# Substitutions at an antibody interface with a flavodoxin-like domain

## The starting interface

The starting design was an antibody Fv that sat across helices and neighbouring loops of the flavodoxin-like domain of NADPH-dependent diflavin oxidoreductase 1 from Gibberella zeae. All structures and outcomes were computed, not measured.

Target: VLVLYGSETGNAQDMAEELGRICQRLHFKSRVEELDVVDLNALLQPKFVIFVISTTGQGDMPHNSLLFWKRLLRKKLPPGCLASVNYTTFGLGDSTYLKFNWAARKLNRRLDQLGAATFIDPYEADEQFPDGLDGSFVRWTGRLY

Starting design: VH: QVQLQESGPGLVKPSETLSLTCTVSGFYSIFGRSHWVRQAPGKGLEWLGVINSRGKTKYNTPFTSRLTISVDTSKNQFSLKLSSVTAADTAVYYCARNTLSGLKHWGQGTLVTVSS VL: EIVLTQSPDFQSVTPKEKVTITCRASQSVRHSLHWYQQKPDQSPKLLIKHASILESGIPSRFSGSGSGTDFTLTINSLEAEDAATYYCQQSISGPLTFGQGTKLEIK

A model of the two together, with the target as the first chain:
Amino acid sequence: VLVLYGSETGNAQDMAEELGRICQRLHFKSRVEELDVVDLNALLQPKFVIFVISTTGQGDMPHNSLLFWKRLLRKKLPPGCLASVNYTTFGLGDSTYLKFNWAARKLNRRLDQLGAATFIDPYEADEQFPDGLDGSFVRWTGRLY
Amino acid sequence: QVQLQESGPGLVKPSETLSLTCTVSGFYSIFGRSHWVRQAPGKGLEWLGVINSRGKTKYNTPFTSRLTISVDTSKNQFSLKLSSVTAADTAVYYCARNTLSGLKHWGQGTLVTVSS
Amino acid sequence: EIVLTQSPDFQSVTPKEKVTITCRASQSVRHSLHWYQQKPDQSPKLLIKHASILESGIPSRFSGSGSGTDFTLTINSLEAEDAATYYCQQSISGPLTFGQGTKLEIK
């Protein structure tokens, strides 16, 4: 399992690191990396890829995901180049913003265009939920078991 | 709902260690980040550092040798220790927490005076 | 370290006028700039997050704009309770930094 995060304030990083610890406690091989330190070939090797990504600014990608996003947007990428990729996303957002979870939505759309498939439906967490982002994380990890 | 309150001595002698605790009541997110910010009398805001729930810290550069921030999640508390204080460390000290954006939750602040 | 420079340092204003405060960053912070209001003897209060999004409970006379290096806080039709010191703060790069503050007085 490869866990990739994009974070500006550290929330998505902390969640990705906690998810990696959960996977190891369950005896899965797992790796947690910042989005900008991996290339696209890294997506092809693991059995499952989990993206933990927050939306920043005005629907913007986090700053530590900008290089990864640029690589993903290259026009010369063949259709279906990610067809072997099984992924899901955990988006962190705040519904007081107009572009709620826009970073995760853009990522999902582009990964699907390149042939990747979800193995569990993407989840959009909302800071405005009564149990905050924490409740969403517990519900999300329950779905992964 | 979420409330933060600083506690600790208001007077510290020069060369001693300033020690403060912030207690969080209400919802305590384990993914939130906990900050210390200070404000000298008549001056602006100065960020000191941050800690997450696992104890990972980052400190503002001038404070790296004197500052320790710690967390006790079983008590919903995080703490500040600033060693070798001088009169320049006299300030109102605030604790603050955030999740996805700016510092939304602040304590009331506590004045710490460094004086003989 | 990213330096935030506010302008003006001080402004005396008449109620119901429009007030504009600027914040200039020494390098791009994209939209990761926040505005705070601090009244005497009170904690700072988050007003505007990510350049232009009002925090819950903040009156609509407050607005923010800008991206990159140049940002503006605007108060349309100033009220007496808006007398305070205003700070910008960036969150794109550690250490987190604040502007030096802008003090607004009434009259």

Numbering is sequential along each chain. Antibody residues are labelled heavy-chain or light-chain; unlabelled residues belong to the target.

Heavy-chain Phe31 lay against Met15 and Phe137, heavy-chain Arg33 and Asn52 converged on Asp14, and heavy-chain Leu100 reached Leu92 and Leu133. The light chain covered loops around Glu8, Gln58 and Tyr97. Each variant was built on, and compared with, the running best.

## The helical face and flanking loops

Variant 1 combined heavy-chain N52H with light-chain H31V, replacing hydrogen-bond partners of Asp14 and Asp60, respectively. Predicted affinity fell sharply. No reliable pose emerged, so disruption of those bonds is only a possible explanation.

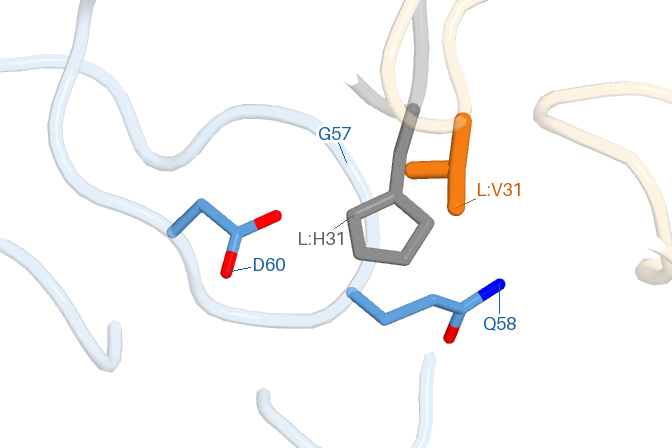
Light-chain H31V near Gly57, Gln58 and Asp60, with the old side chain gray, the new orange and target residues blue. Each close-up shows one of several predicted models, with close polar atoms joined by dashes; the description keeps to bonds found in a majority of the models.

Variant 2 paired heavy-chain I30K with light-chain A51S. The isoleucine had bonded to Asp134 through its backbone; the alanine had no stable contact. The pair was predicted to be advantageous and became the running best. Lysine kept the backbone bond and added a salt bridge to Glu18, plausibly the main benefit, although it was not tested apart from the serine, which grazed Gln58.

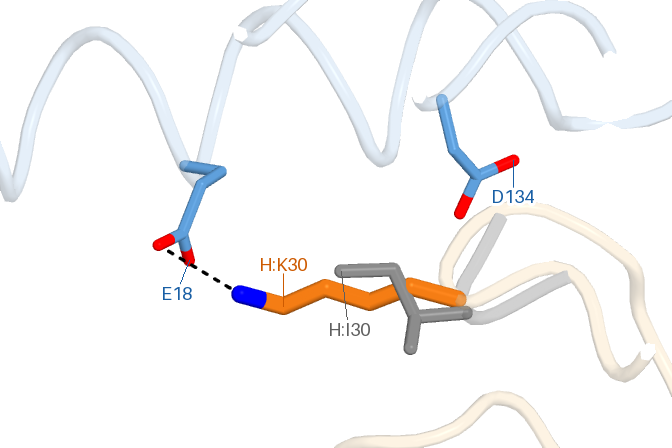
Heavy-chain I30K with Glu18 and Asp134.

Variant 3, heavy-chain N52Y/L100N, altered an Asp14 partner and the leucine nestled against Leu92 and Leu133. It was predicted to be severely damaging and could not be placed with confidence. Crowding at Asp14 or a polar amide in a hydrophobic site could have been responsible.

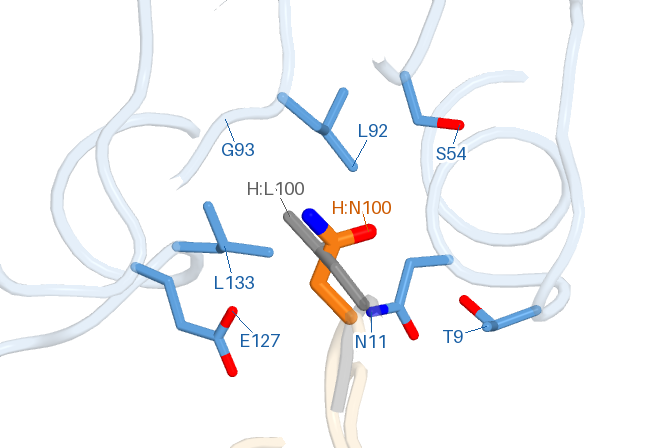
Heavy-chain L100N with Leu92, Glu127 and Leu133.

In variant 4, heavy-chain R54Y/S101K replaced an arginine close to Arg21 and a serine bonded to Tyr97. Predicted affinity held level, and neither was kept. Tyrosine hydrogen-bonded to Glu18 and Arg21, and lysine to the Thr55 backbone, but losses elsewhere, including a salt bridge to Asp94, may have offset this.

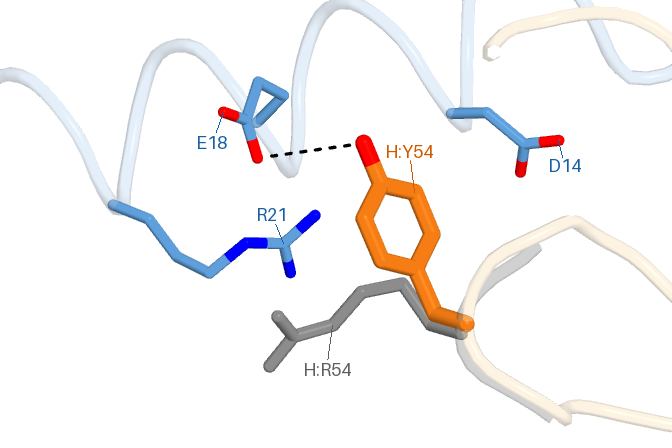
Heavy-chain R54Y with Asp14, Glu18 and Arg21.

Variant 5, heavy-chain G32A/R54D, changed a glycine skirting Asn11 and the same arginine. Predicted affinity fell steeply. Aspartate paired with Arg21 but approached Glu17 and Glu18, suggesting repulsion; alanine, still at the margin of Asn11, may also have strained its loop.

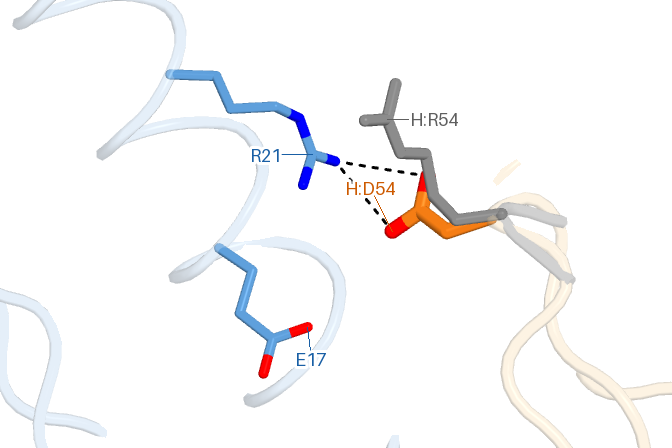
Heavy-chain R54D with Glu17 and Arg21.

Variant 6 joined heavy-chain R54Y, beside Arg21, to light-chain H50Q, whose histidine had engaged Glu8, Gly57, Gln58 and Tyr97. The combination was predicted to be tolerated but was not adopted. Tyrosine bonded to Glu18, perhaps compensating for glutamine's failure to reach Glu8 and Tyr97.

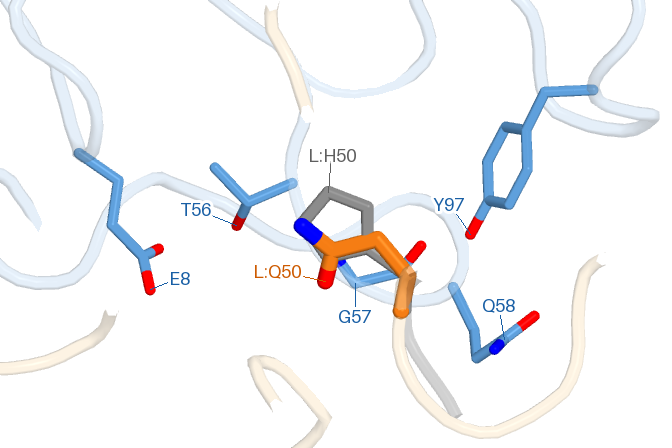
Light-chain H50Q with Glu8, Gly57, Gln58 and Tyr97.

Variant 7, heavy-chain F31L/R33K, replaced the ring against Met15 and Phe137 and the arginine salt-bridged to Asp14. Predicted affinity fell greatly, leaving no dependable pose. Hydrophobicity and charge were conserved, so shape or reach probably mattered at one or both sites.

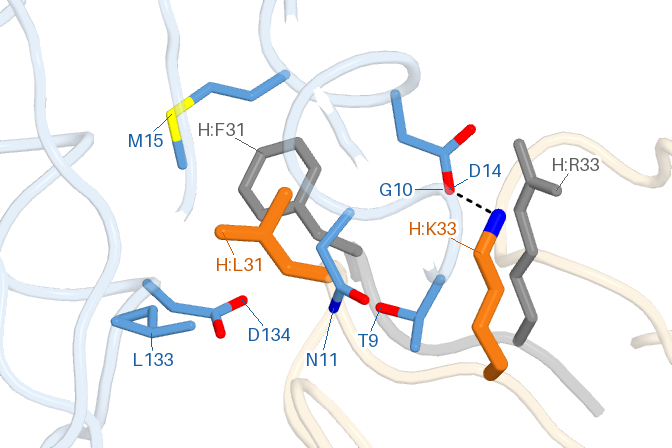
Heavy-chain F31L/R33K with Asp14, Met15 and Asp134.

## The Thr9 and Tyr97 loops and their surroundings

Variant 8 combined heavy-chain K30R/S101A with light-chain S91F, where the old side chains had engaged Glu18, Tyr97 and Glu8, respectively. Predicted affinity rose slightly, making this the running best. Arginine preserved the Glu18 bridge, alanine brushed Thr9 and Tyr97, and phenylalanine rested on Thr9. That packing and a new bridge from light-chain Arg30 to Glu8 may have outweighed the lost hydrogen bonds.

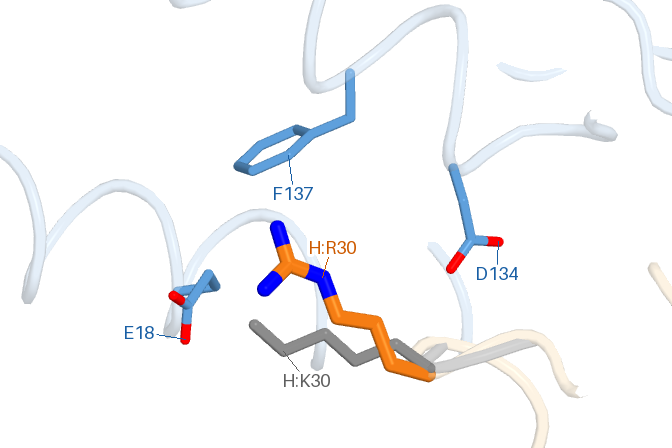
Heavy-chain K30R with Glu18, Asp134 and Phe137.

Variant 9 introduced heavy-chain L100F and light-chain K49E. The leucine had fitted among Asn11, Leu92, Glu127 and Leu133, and the lysine had paired with Asp94. The result was predicted to be highly damaging. Phenylalanine shifted toward Tyr97, away from Leu133, while glutamate faced Asp94, suggesting poor fit, repulsion or both.

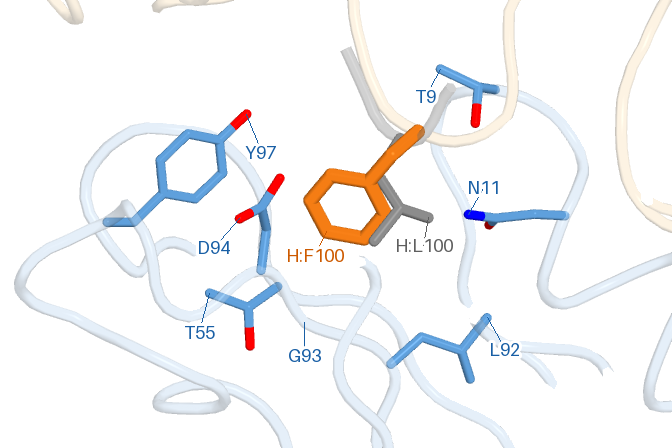
Heavy-chain L100F with Leu92, Asp94 and Tyr97.

Variant 10 carried heavy-chain R54S, next to Arg21, and light-chain G94S, at a position without lasting contact. Predicted affinity was essentially unchanged, and the running best stood. The heavy-chain serine scarcely reached Arg21 and the other remained unengaged, suggesting that the arginine contributed little on balance.

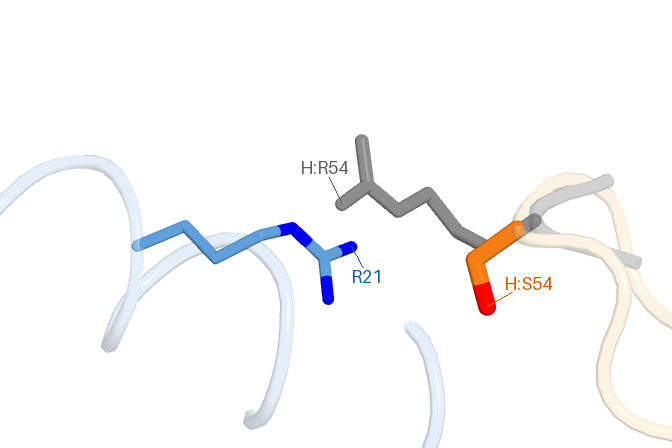
Heavy-chain R54S with Arg21.

Variant 11 revisited both sites and the ring on Thr9, through heavy-chain R54F and light-chain F91I/G94S. These were predicted to be tolerated, though none was retained. The new phenylalanine leaned on Glu18 and Arg21, and isoleucine maintained the Thr9 contact, which apparently did not require an aromatic ring.

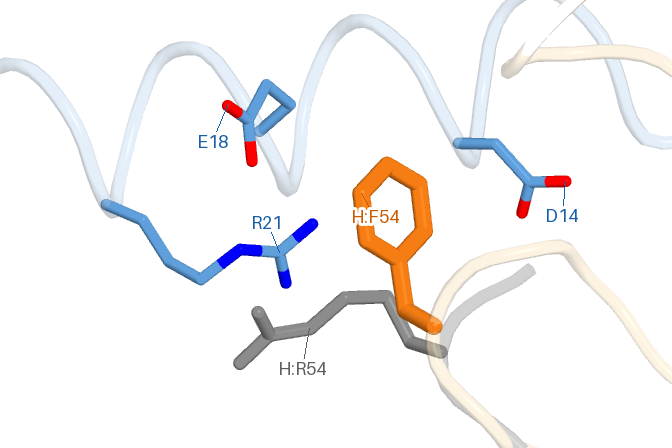
Heavy-chain R54F with Asp14, Glu18 and Arg21.

Variant 12 comprised heavy-chain R33Y and light-chain S51M. The arginine had engaged Gly10, Gln13 and Asp14; the serine had no regular partner. A large fall in predicted affinity followed. Tyrosine kept only Gly10 and methionine found no partner, pointing to the lost polar interactions as the likelier cause.

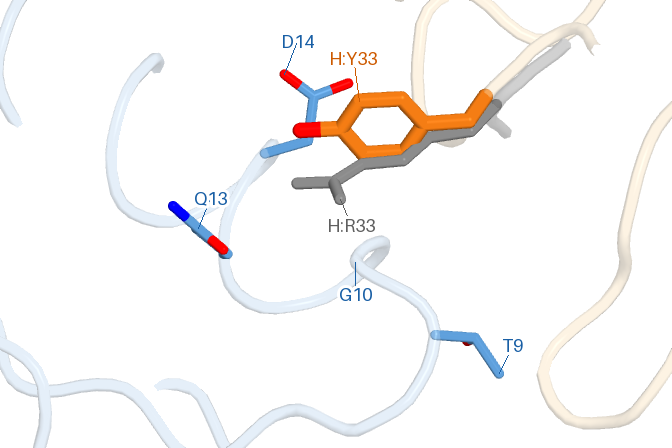
Heavy-chain R33Y with Gly10, Gln13 and Asp14.

In variant 13, heavy-chain T99G and light-chain I53H replaced a threonine contacting Thr9 and Glu127 and an isoleucine against Tyr97. The pair was predicted to be slightly advantageous and was carried forward. The glycine backbone bonded to Thr9 and Asn11, while histidine kept Tyr97 and hydrogen-bonded to Thr96. Either site's added bonding could have helped.

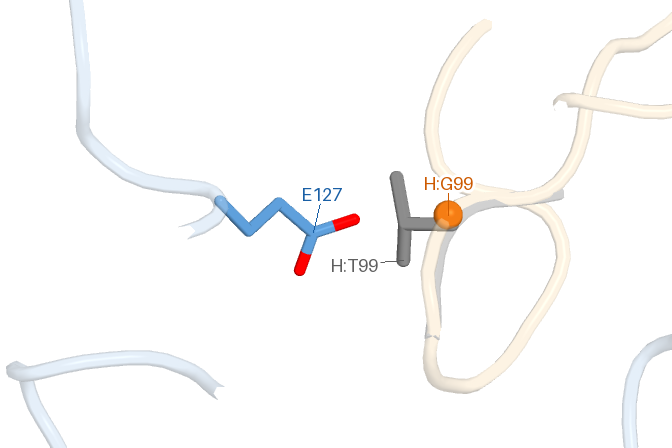
Heavy-chain T99G with Glu127.

## The acidic patches and adjacent loops

Variant 14, heavy-chain R30K/G99T, exchanged the arginine paired with Glu18 and the glycine bonded to Thr9 and Asn11. Predicted affinity hardly moved, and neither reversion was kept. Lysine retained the bridge and threonine traded Asn11 for Glu127, suggesting near-equivalent alternatives.

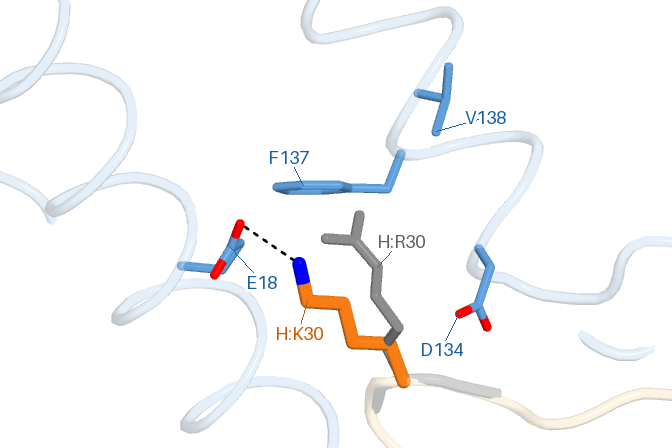
Heavy-chain R30K with Glu18, Asp134, Phe137 and Val138.

Variant 15, heavy-chain R33Q/K56S, replaced the arginine bridging to Asp14 and a lysine grazing Gln13. Predicted affinity fell. Glutamine made only glancing contacts and serine no steady ones. Heavy-chain Arg54 picked up Asp14, but apparently could not stand in for the original partner.

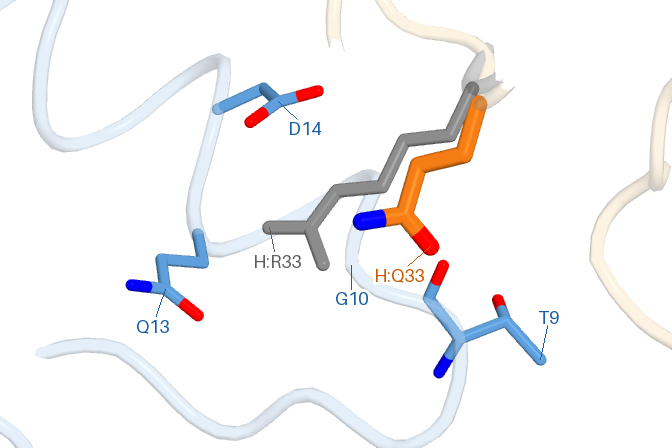
Heavy-chain R33Q with Thr9, Gly10 and Asp14.

Variant 16 was light-chain R30A/F91V. The arginine had spanned Glu8, Met61, His63 and Leu66, and the phenylalanine had covered Thr9. The change was predicted to be damaging. Alanine lost its hold on the target and valine met Glu8 instead of Thr9, so either truncation could have contributed.

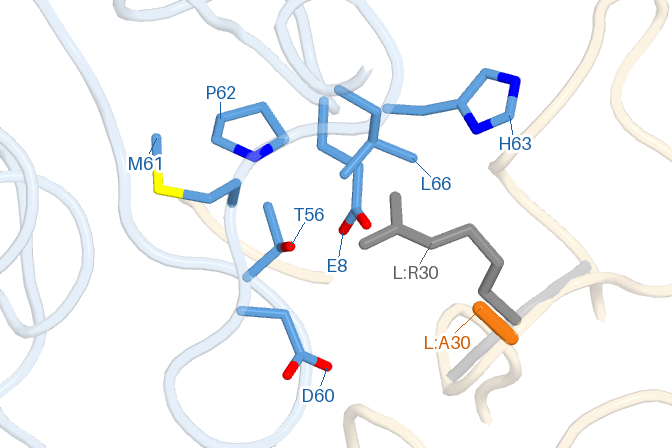
Light-chain R30A with Glu8, Met61, His63 and Leu66.

Variant 17, heavy-chain F31R/G32N/G99H, altered the ring against Met15 and Phe137 and the glycines near Asn11. Predicted affinity fell, although arginine paired with Asp134, asparagine bonded to Asn11 and histidine to Glu127. The cost may have lain in the lost Thr9 backbone bond and in neighbours releasing Asp134 and Glu18.

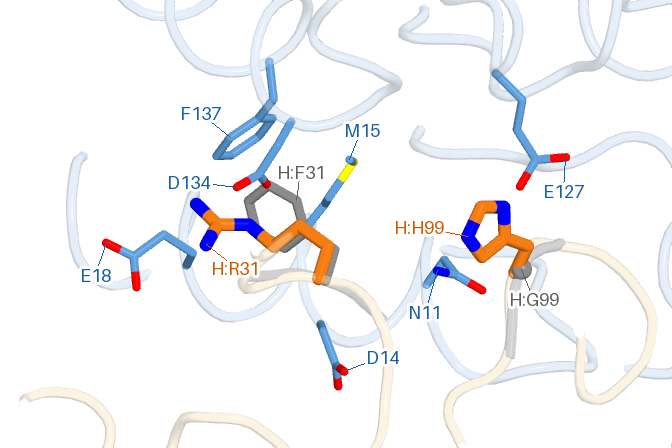
Heavy-chain F31R/G99H with Met15, Glu127, Asp134 and Phe137.

Variant 18 combined heavy-chain R30K, at the Glu18 bridge, with light-chain S51A/F91T, at an unengaged serine and the ring on Thr9. It was predicted to be damaging. Lysine kept the bridge and alanine stayed clear, but threonine turned to Glu8, which lost its pairing with light-chain Arg30. This rearrangement, with the missing Thr9 packing, was the likeliest cause.

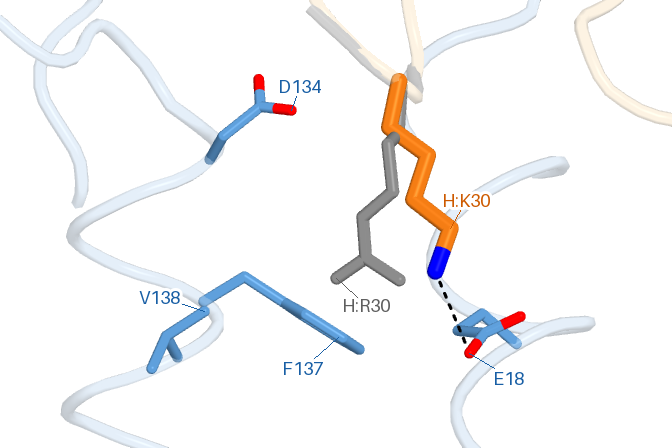
Heavy-chain R30K beside Glu18 and Asp134.

Variant 19, light-chain H53F/F91S, replaced the histidine bonded to Thr96 and the ring on Thr9. Predicted affinity fell sharply. The new phenylalanine lay against Gly57, Gln58 and Tyr97, while serine merely skimmed Glu8. Giving up both the Thr96 bond and the Thr9 packing may explain the drop.

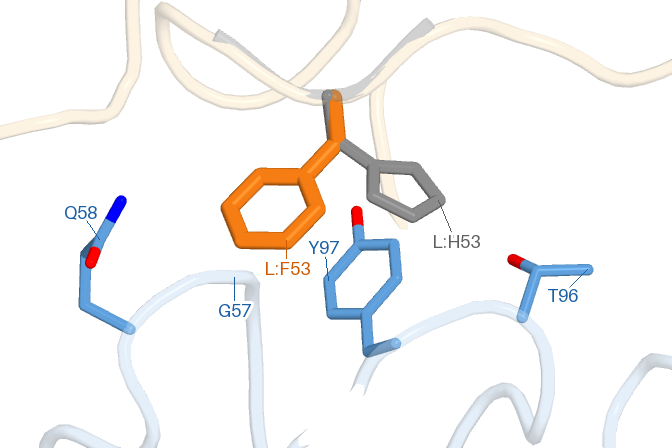
Light-chain H53F with Gly57, Gln58, Thr96 and Tyr97.

## The interface as a whole

Variant 13 was the best overall, carrying heavy-chain I30R/T99G/S101A and light-chain A51S/I53H/S91F. Its predicted affinity was far above that of the start, and its interface was modelled with moderate confidence.

Final design: VH: QVQLQESGPGLVKPSETLSLTCTVSGFYSRFGRSHWVRQAPGKGLEWLGVINSRGKTKYNTPFTSRLTISVDTSKNQFSLKLSSVTAADTAVYYCARNGLAGLKHWGQGTLVTVSS VL: EIVLTQSPDFQSVTPKEKVTITCRASQSVRHSLHWYQQKPDQSPKLLIKHSSHLESGIPSRFSGSGSGTDFTLTINSLEAEDAATYYCQQFISGPLTFGQGTKLEIK

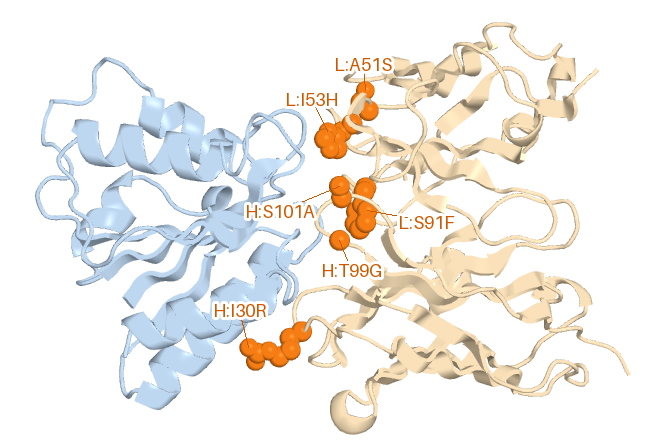
The final complex, with the target pale blue, the antibody pale orange and substituted side chains as orange spheres.

Because substitutions were always grouped, preferences at single positions remain inferences. On the heavy chain, the predictions favored arginine or lysine at position 30 for Glu18, arginine at 33 and asparagine at 52 for Asp14, phenylalanine at 31 against Met15 and Phe137, and leucine at 100 against Leu92 and Leu133. Position 99 accepted glycine or threonine, and 54 accepted several uncharged replacements.

On the light chain, they favored arginine at 30 for Glu8, lysine at 49 for Asp94, a sizeable hydrophobic residue (phenylalanine or isoleucine) at 91 against Thr9, and possibly histidine at 53 for Thr96. They disfavored placing acidic side chains near Glu17, Glu18 or Asp94, replacing the Asp14 partners, reshaping the heavy-chain hydrophobic anchors, and putting small residues at light-chain position 91.